A leucine on one of the target's strands sits amid the binding site, offering a nonpolar side chain beside a cluster of lysines. The target is a BadM/Rrf2 family transcriptional regulator from Desulfurellales, and the binder is a nanobody. All structures and binding changes here are computed from a model's assessment of each interface, not measured.

Target sequence: MKKSPFDKISSPMYDLPMKFPTKVRYSLRLLIEIKNSNKPITLREVSEKTHISENYLKQLAAKLEKEKVIKGKKGPNGGYTILNPDFTLKELIDIFTGGVKLAPCMDDDYRCELMDICKARDIWSQLNKDIDKLFLSVKLKDF

Starting nanobody: EVQLVESGGGLVQAGGSLRLSCVASGILSDDQLLAWYRQPPGNERDWVATIYEEDKVYADSVKGRFTVSRDNAKNTLYLQMNSLEPEDTATYYCWDGENQIWGQGTLVTVSS

Predicted starting complex, target first:
């Protein structure tokens, strides 16, 4: 019988899963490369700089283009450029997740019998709003 | 060398409309990314709208009130501004994202 590496119990310091999904993290790196380029940049060029596969970058770029954040220019001098420089980290997270939810009671379809009087819910709700406000303040133009 | 010249700014009452023009010295085409920015008095330059091919995107503060368009035959970029508010008071600049060239700006003042 073979033991999984995940059978180890992490210390409390290592139990906080505070990492965004790969789609969010790699899309941020893609947008940084497009924003910092003085000319349209190809996904091959981004792949060389980031070491993210070109095929994966195509999936991310397609989603961001559908959301009108970036636009692909055709031809030998083609590549991607920014359409919406006010695009935010909050919006990036929302596109690839359902948004940041610090507790189950932040979900629209969650029901708890104590919801109307729960002080823990009030704390989570206020923290969630503050985190959303922080992510709204990070705009693509500022990367 | 491309140069951009804005015009059409002026004083307008709140609720009014203006159309800004940006004439390019070179040939415009649909595959050029063009944009409008504005700089309110004492503030940083803010993005207003981008046009590229058929795509038009707007800052949230102007959606539904402003429309960007271009007429390539006249080498002109337009910004139609409706339902103007005092907060729209700014110097408006056109920008060629391909060549990273700015116009000189045209002042719009919206009085209450």
């Amino acid at each position: 019988m073979k033991k999984s590496p995940f059978d180890k119990i992490s210390s409390p310091m290592y139990d906080l899963p505070m990492k965004f999904p790969t789609k969010v993290r790699y899309s941020l790196r893609l947008l940084i490369e497009i924003k910092n380029s003085n000319k349209p940049i190809t996904l091959r060029e981004v792949s060389e700089k980031t070491h993210i596969s070109e095929n994966y970058l195509k999936q991310l770029a397609a989603k961001l283009e559908k959301e009108k954040v970036i636009k692909g220019k055709k031809g030998p001098n083609g590549g991607y450029t920014i359409l919406n420089p006010d695009f935010t980290l909050k919006e990036l997270i929302d596109i690839f997740t359902g948004g940041v939810k610090l507790a189950p009671c932040m979900d629209d379809d969650y029901r708890c019998e104590l919801m109307d009087i729960c002080k823990a819910r009030d704390i989570w709700s206020q923290l969630n709003k503050d985190i959303d406000k922080l992510f709204l303040s990070v705009k693509l133009k500022d990367f | 060398e491309v140069q951009l010249v804005e015009s059409g700014g002026g004083l307008v009452q709140a609720g009014g409309s203006l159309r800004l023009s940006c004439v390019a010295s070179g040939i415009l085409s649909d595959d050029q990314l063009l944009a409008w920015y504005r700089q309110p008095p004492g503030n940083e330059r803010d993005w207003v709208a981008t046009i590229y091919e058929e795509d038009k995107v707007y800052a949230d503060s102007v959606k539904g009130r402003f429309t960007v368009s271009r007429d390539n035959a006249k080498n002109t970029l337009y910004l139609q501004m409706n339902s103007l508010e005092p907060e729209d008071t700014a110097t408006y600049y056109c920008w060629d994202g391909e060549n990273q060239i700015w116009g000189q700006g045209t002042l719009v003042t919206v009085s209450s």

Numbering is sequential along each chain and follows no antibody scheme. The leucine is target Leu83, met by Thr50 and Val57 of the binder's CDR2 loop. Binder Tyr52 lies against target Lys71 and Lys73, which form salt bridges with binder Asp55 and Glu98, respectively. Each variant is made from the best design so far, called the template.

Mutating binder Leu33 to Asp in CDR1 and Tyr52 to Phe in CDR2 gives a far poorer predicted binder. Leu33 rests on target Thr81 in the template, but the variant cannot be placed reliably, so its contacts are unknown. Replacing a nonpolar side chain with a charge is more drastic than removing a hydroxyl, though this pair cannot separate the effects.

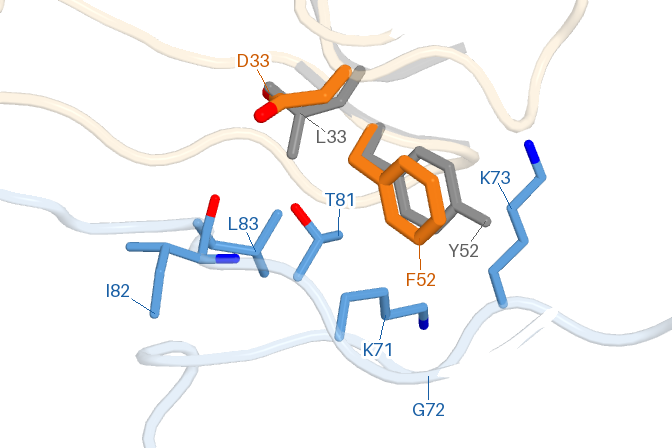
Leu33 to Asp and Tyr52 to Phe on the template's pose, with old side chains gray, new ones orange, and target residues, including Lys71, Lys73 and Thr81, blue. Each close-up shows one of several predicted models, with close polar atoms joined by dashes; the text counts only contacts that most of the models share.

Glu53 to Tyr in CDR2, together with Glu98 to Trp in CDR3, is predicted to impair binding. Position 53 loses only a glancing contact with target Lys71. Trp98 spreads over target Pro40, Lys71, Lys73 and Thr81, but gives up the salt bridge to Lys73. The added packing may not repay that loss.

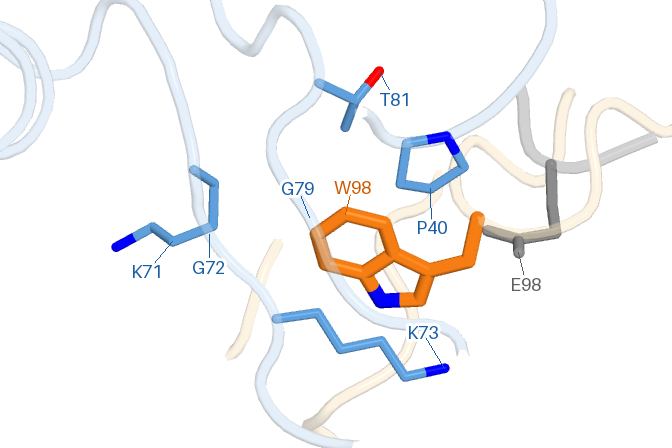
Glu98 to Trp beside target Pro40, Lys71, Lys73 and Thr81.

When Glu53 to Tyr is paired with Val57 to Gln, the variant comes out far behind in the prediction. Val57 normally nestles against target Lys68 and Leu83, and no dependable arrangement emerges for the variant. A longer, polar side chain may suit the leucine poorly, although Tyr53 could share the blame.

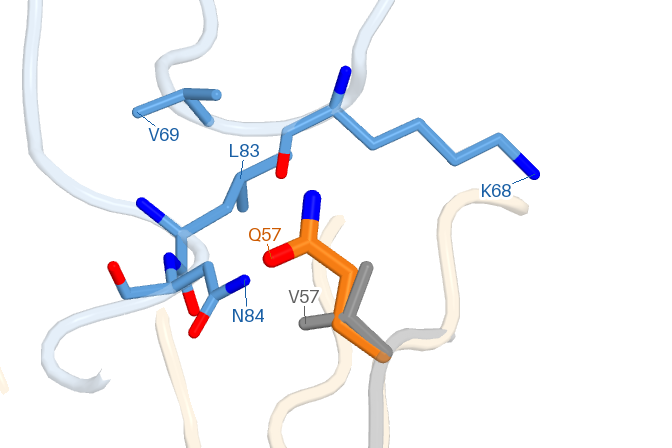
Val57 to Gln, overlaid on the template's pose near target Lys68 and Leu83.

Leu28 to Ile, in CDR1, leaves predicted binding about the same. Neither side chain keeps a contact with the target, so exchanging these similar residues probably matters little. The template keeps Leu28.

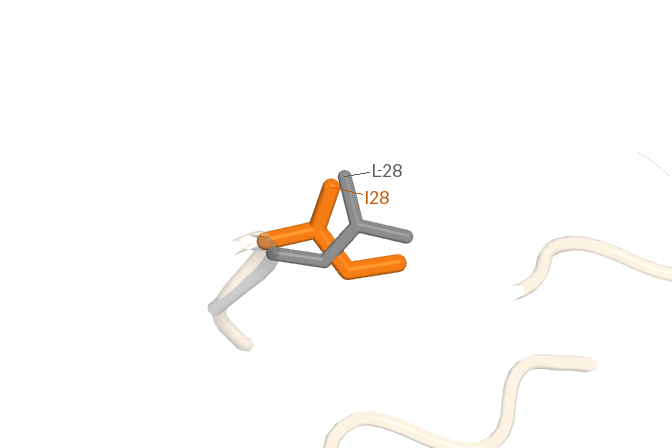
Leu28 to Ile, with no target residue near enough to draw.

With Tyr52 to Trp alone, the nanobody is expected to be a weaker binder. The larger ring still lies against target Lys71 and Lys73 and also reaches Leu83. However, binder Leu33 loses its packing against target Thr81, as does binder Thr50 against Leu83. The indole seems to gain its contact at its neighbours' expense.

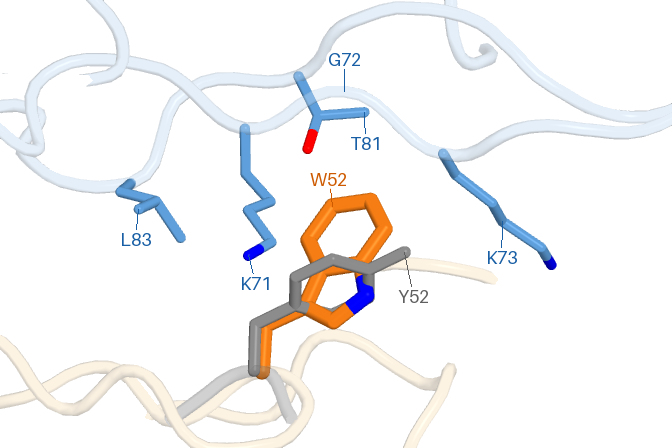
Tyr52 to Trp among target Lys71, Lys73, Thr81 and Leu83.

Tyr52 to Ala with Glu53 to Met makes a poorer predicted binder. Alanine only grazes target Lys71 and Leu83, and Met53 finds no lasting partner. Binder Asp31 gains a salt bridge to target Lys73, but this apparently cannot make up for losing a ring that covers the hydrocarbon stems of both lysines.

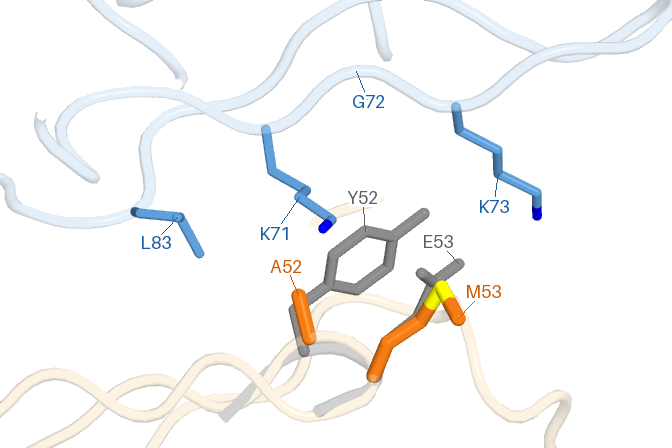
Tyr52 to Ala and Glu53 to Met near target Lys71, Lys73 and Leu83.

Thr50 to His, in CDR2, is predicted to impair binding severely. Threonine both packs against target Leu83 and hydrogen bonds to its backbone, whereas the histidine variant has no trustworthy placement. A backbone hydrogen bond demands a close, precise approach, which the bulkier imidazole probably prevents.

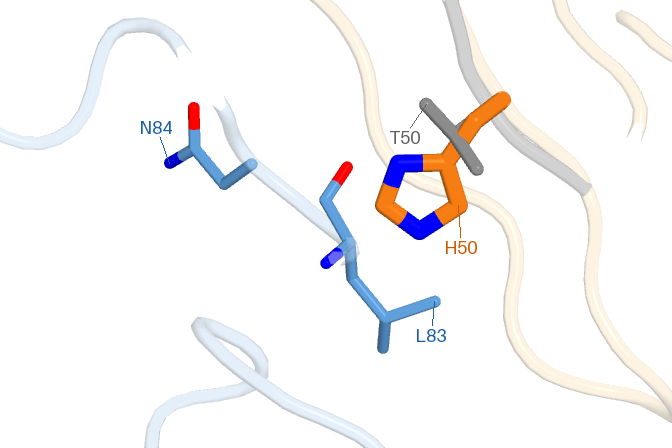
Thr50 to His, set on the template's pose beside target Leu83 and Asn84.

A variant carrying Leu33 to Tyr and Glu53 to Tyr is expected to be a much weaker binder. Its position on the target is too uncertain to show what replaces the contact between Leu33 and target Thr81. Tyrosine may be too large there, but every variant containing Tyr53 has also fallen behind, so the cause stays open.

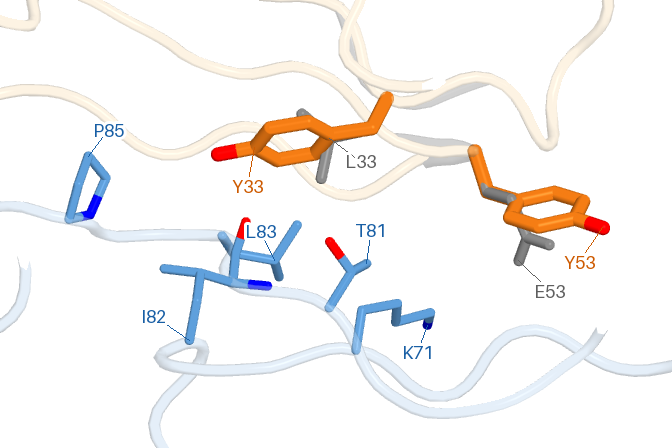
Leu33 to Tyr and Glu53 to Tyr on the template's pose, with target Lys71, Thr81 and Leu83.

Asp31 to Glu in CDR1, combined with Tyr52 to Met, comes out about level in the prediction. Either acid at position 31 just brushes target Lys73. Met52 retains the packing against target Lys71 and Lys73 and adds Leu83, while binder Glu53 settles against Lys71. A long, flexible side chain can apparently stand in for the ring, but neither mutation is kept.

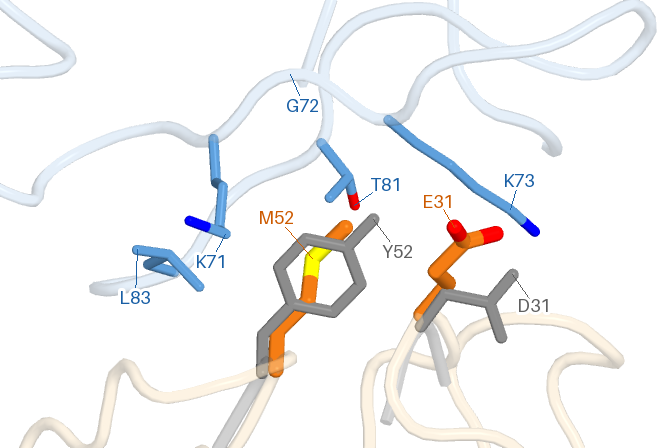
Asp31 to Glu and Tyr52 to Met near target Lys71, Lys73 and Leu83.

Changing Gln32 to Ile in CDR1 and Tyr52 to Leu yields a poorer predicted binder. Position 32 has no stable target contact before or after. Leu52 touches target Lys71 and Leu83 but no longer Lys73, which suggests that reach matters here as well as nonpolar character. An indirect effect of Ile32 remains possible.

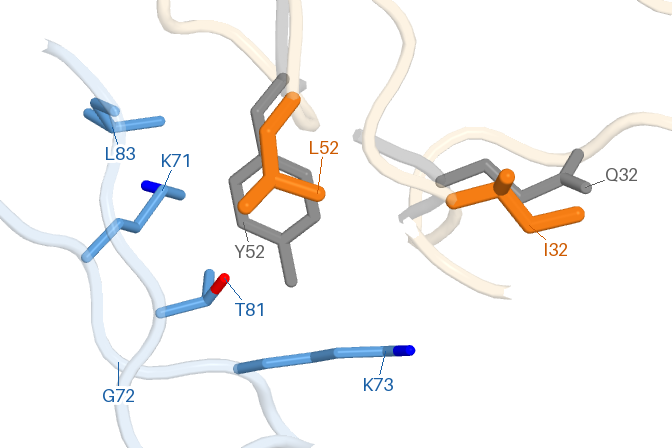
Gln32 to Ile and Tyr52 to Leu, shown with target Lys71, Lys73 and Leu83.

Glu53 to Gln in CDR2 and Asn99 to Arg in CDR3 are together predicted to improve binding. The contacts do not readily explain why: Gln53 skims target Lys71 just as glutamate does, and neither residue at position 99 engages the target steadily. Binder Asp31 now packs against target Lys73, perhaps through a small loop adjustment. Both mutations enter the template.

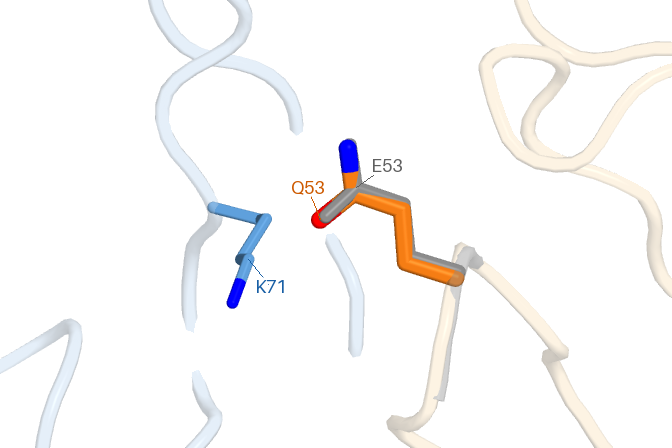
Glu53 to Gln beside target Lys71.

On this template, Asp55 to Tyr in CDR2 comes out far behind in the prediction. Here Asp55 forms salt bridges with target Lys68 and Lys71 and touches Leu83. Tyrosine lies against both lysines but cannot balance their charge, the likely reason for the drop. Binder Leu33 also parts from target Thr81, and binder Val57 from target Lys68.

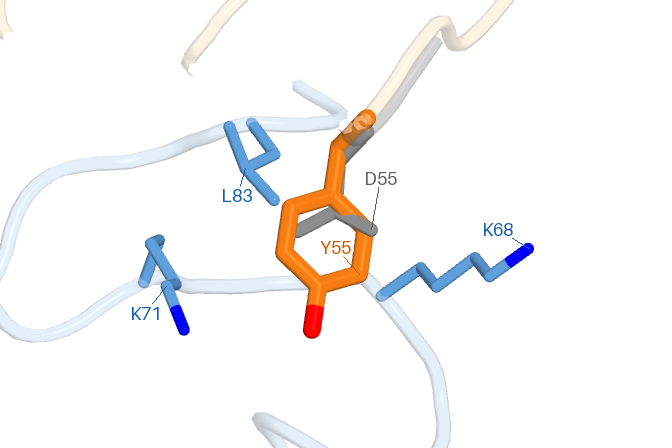
Asp55 to Tyr with target Lys68, Lys71 and Leu83.

Tyr52 to Phe with Lys56 to Glu, both in CDR2, produces a better predicted binder. Phe52 keeps the contacts that tyrosine makes in this template, with target Lys71, Lys73 and Leu83, and adds Thr81. Position 56 has no consistent partner either way, though an acid may be more welcome near so many target lysines. Either mutation could be responsible, and both are carried forward. The result also points to Asp33 as the likelier problem in the earlier Phe52 variant.

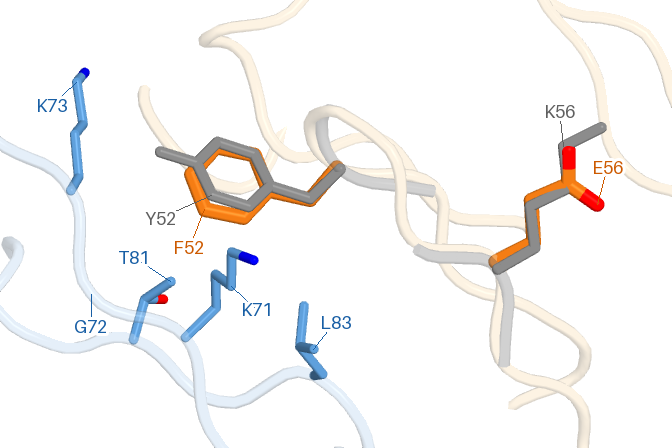
Tyr52 to Phe and Lys56 to Glu, shown with target Lys71, Lys73, Thr81 and Leu83.

Combining Thr50 to Ile with Asp55 to Gly is predicted to impair binding greatly. The modelled complex is too uncertain to inspect. The mutations remove both the hydroxyl beside the backbone of target Leu83 and the carboxylate that pairs with target Lys68 and Lys71, so each plausibly contributes.

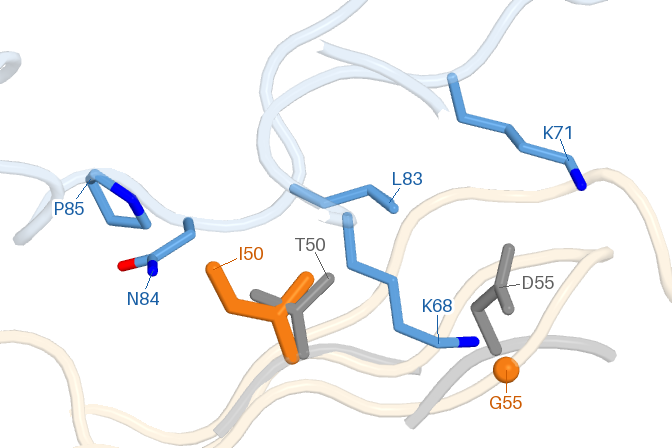
Thr50 to Ile and Asp55 to Gly on the template's pose, near target Lys68, Lys71 and Leu83.

With Gly97 to Phe in CDR3, the nanobody is expected to be a stronger binder. Glycine has no lasting target contact, whereas the ring settles against target Asn38, Lys39, Pro40 and Thr81. Binder Gln100 also gains packing against Asn38 and a hydrogen bond to its backbone. Binder Leu33 and Phe52 let go of Thr81, but engaging the target's loop appears to outweigh that. The mutation is kept.

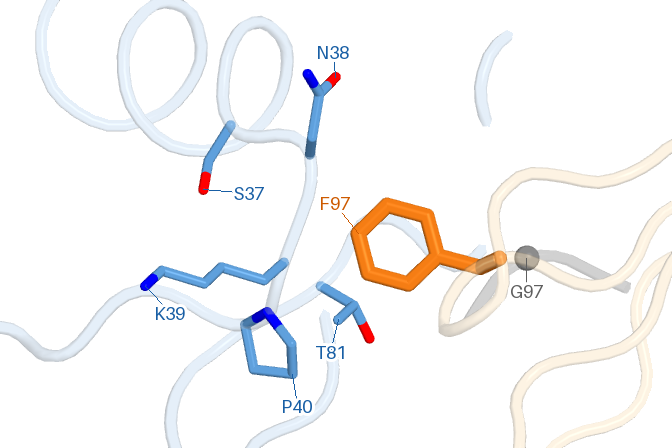
Gly97 to Phe beside target Asn38, Lys39, Pro40 and Thr81.

The best design overall carries Tyr52 to Phe, Glu53 to Gln, Lys56 to Glu, Gly97 to Phe and Asn99 to Arg. It is a far better predicted binder than the starting nanobody, and its interface is modelled with confidence.

Final sequence: EVQLVESGGGLVQAGGSLRLSCVASGILSDDQLLAWYRQPPGNERDWVATIFQEDEVYADSVKGRFTVSRDNAKNTLYLQMNSLEPEDTATYYCWDFERQIWGQGTLVTVSS

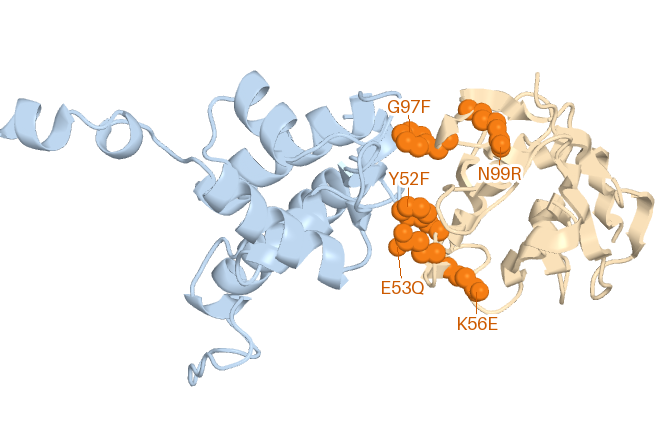
The final complex, with the target pale blue, the binder pale orange and the mutated side chains as orange spheres.

Against this target, the predictions favor a binder that fits closely around Leu83 and meets the nearby lysines with acids. Binder Thr50 supplies a small side chain and a hydrogen bond to the leucine's backbone, Val57 adds compact nonpolar packing, and framework Trp47, never varied, covers target Asn84, Pro85 and Asp86. Binder Asp55 pairs with target Lys68 and Lys71, binder Glu54 with Lys71, and binder Glu98 with Lys73. Of these acids, only Asp55 is tested alone.

The predictions also favor a side chain at binder position 52 that spans target Lys71 and Lys73, as Phe, Tyr and Met do, and a phenyl ring at position 97 against the target loop around Pro40. They argue against extra bulk at position 50, Trp at 52 and loss of the acid at 55. Less certainly, because the evidence comes from paired mutations, they discourage Ala or Leu at 52, Asp or Tyr at 33, Tyr at 53, Gln at 57 and Trp at 98.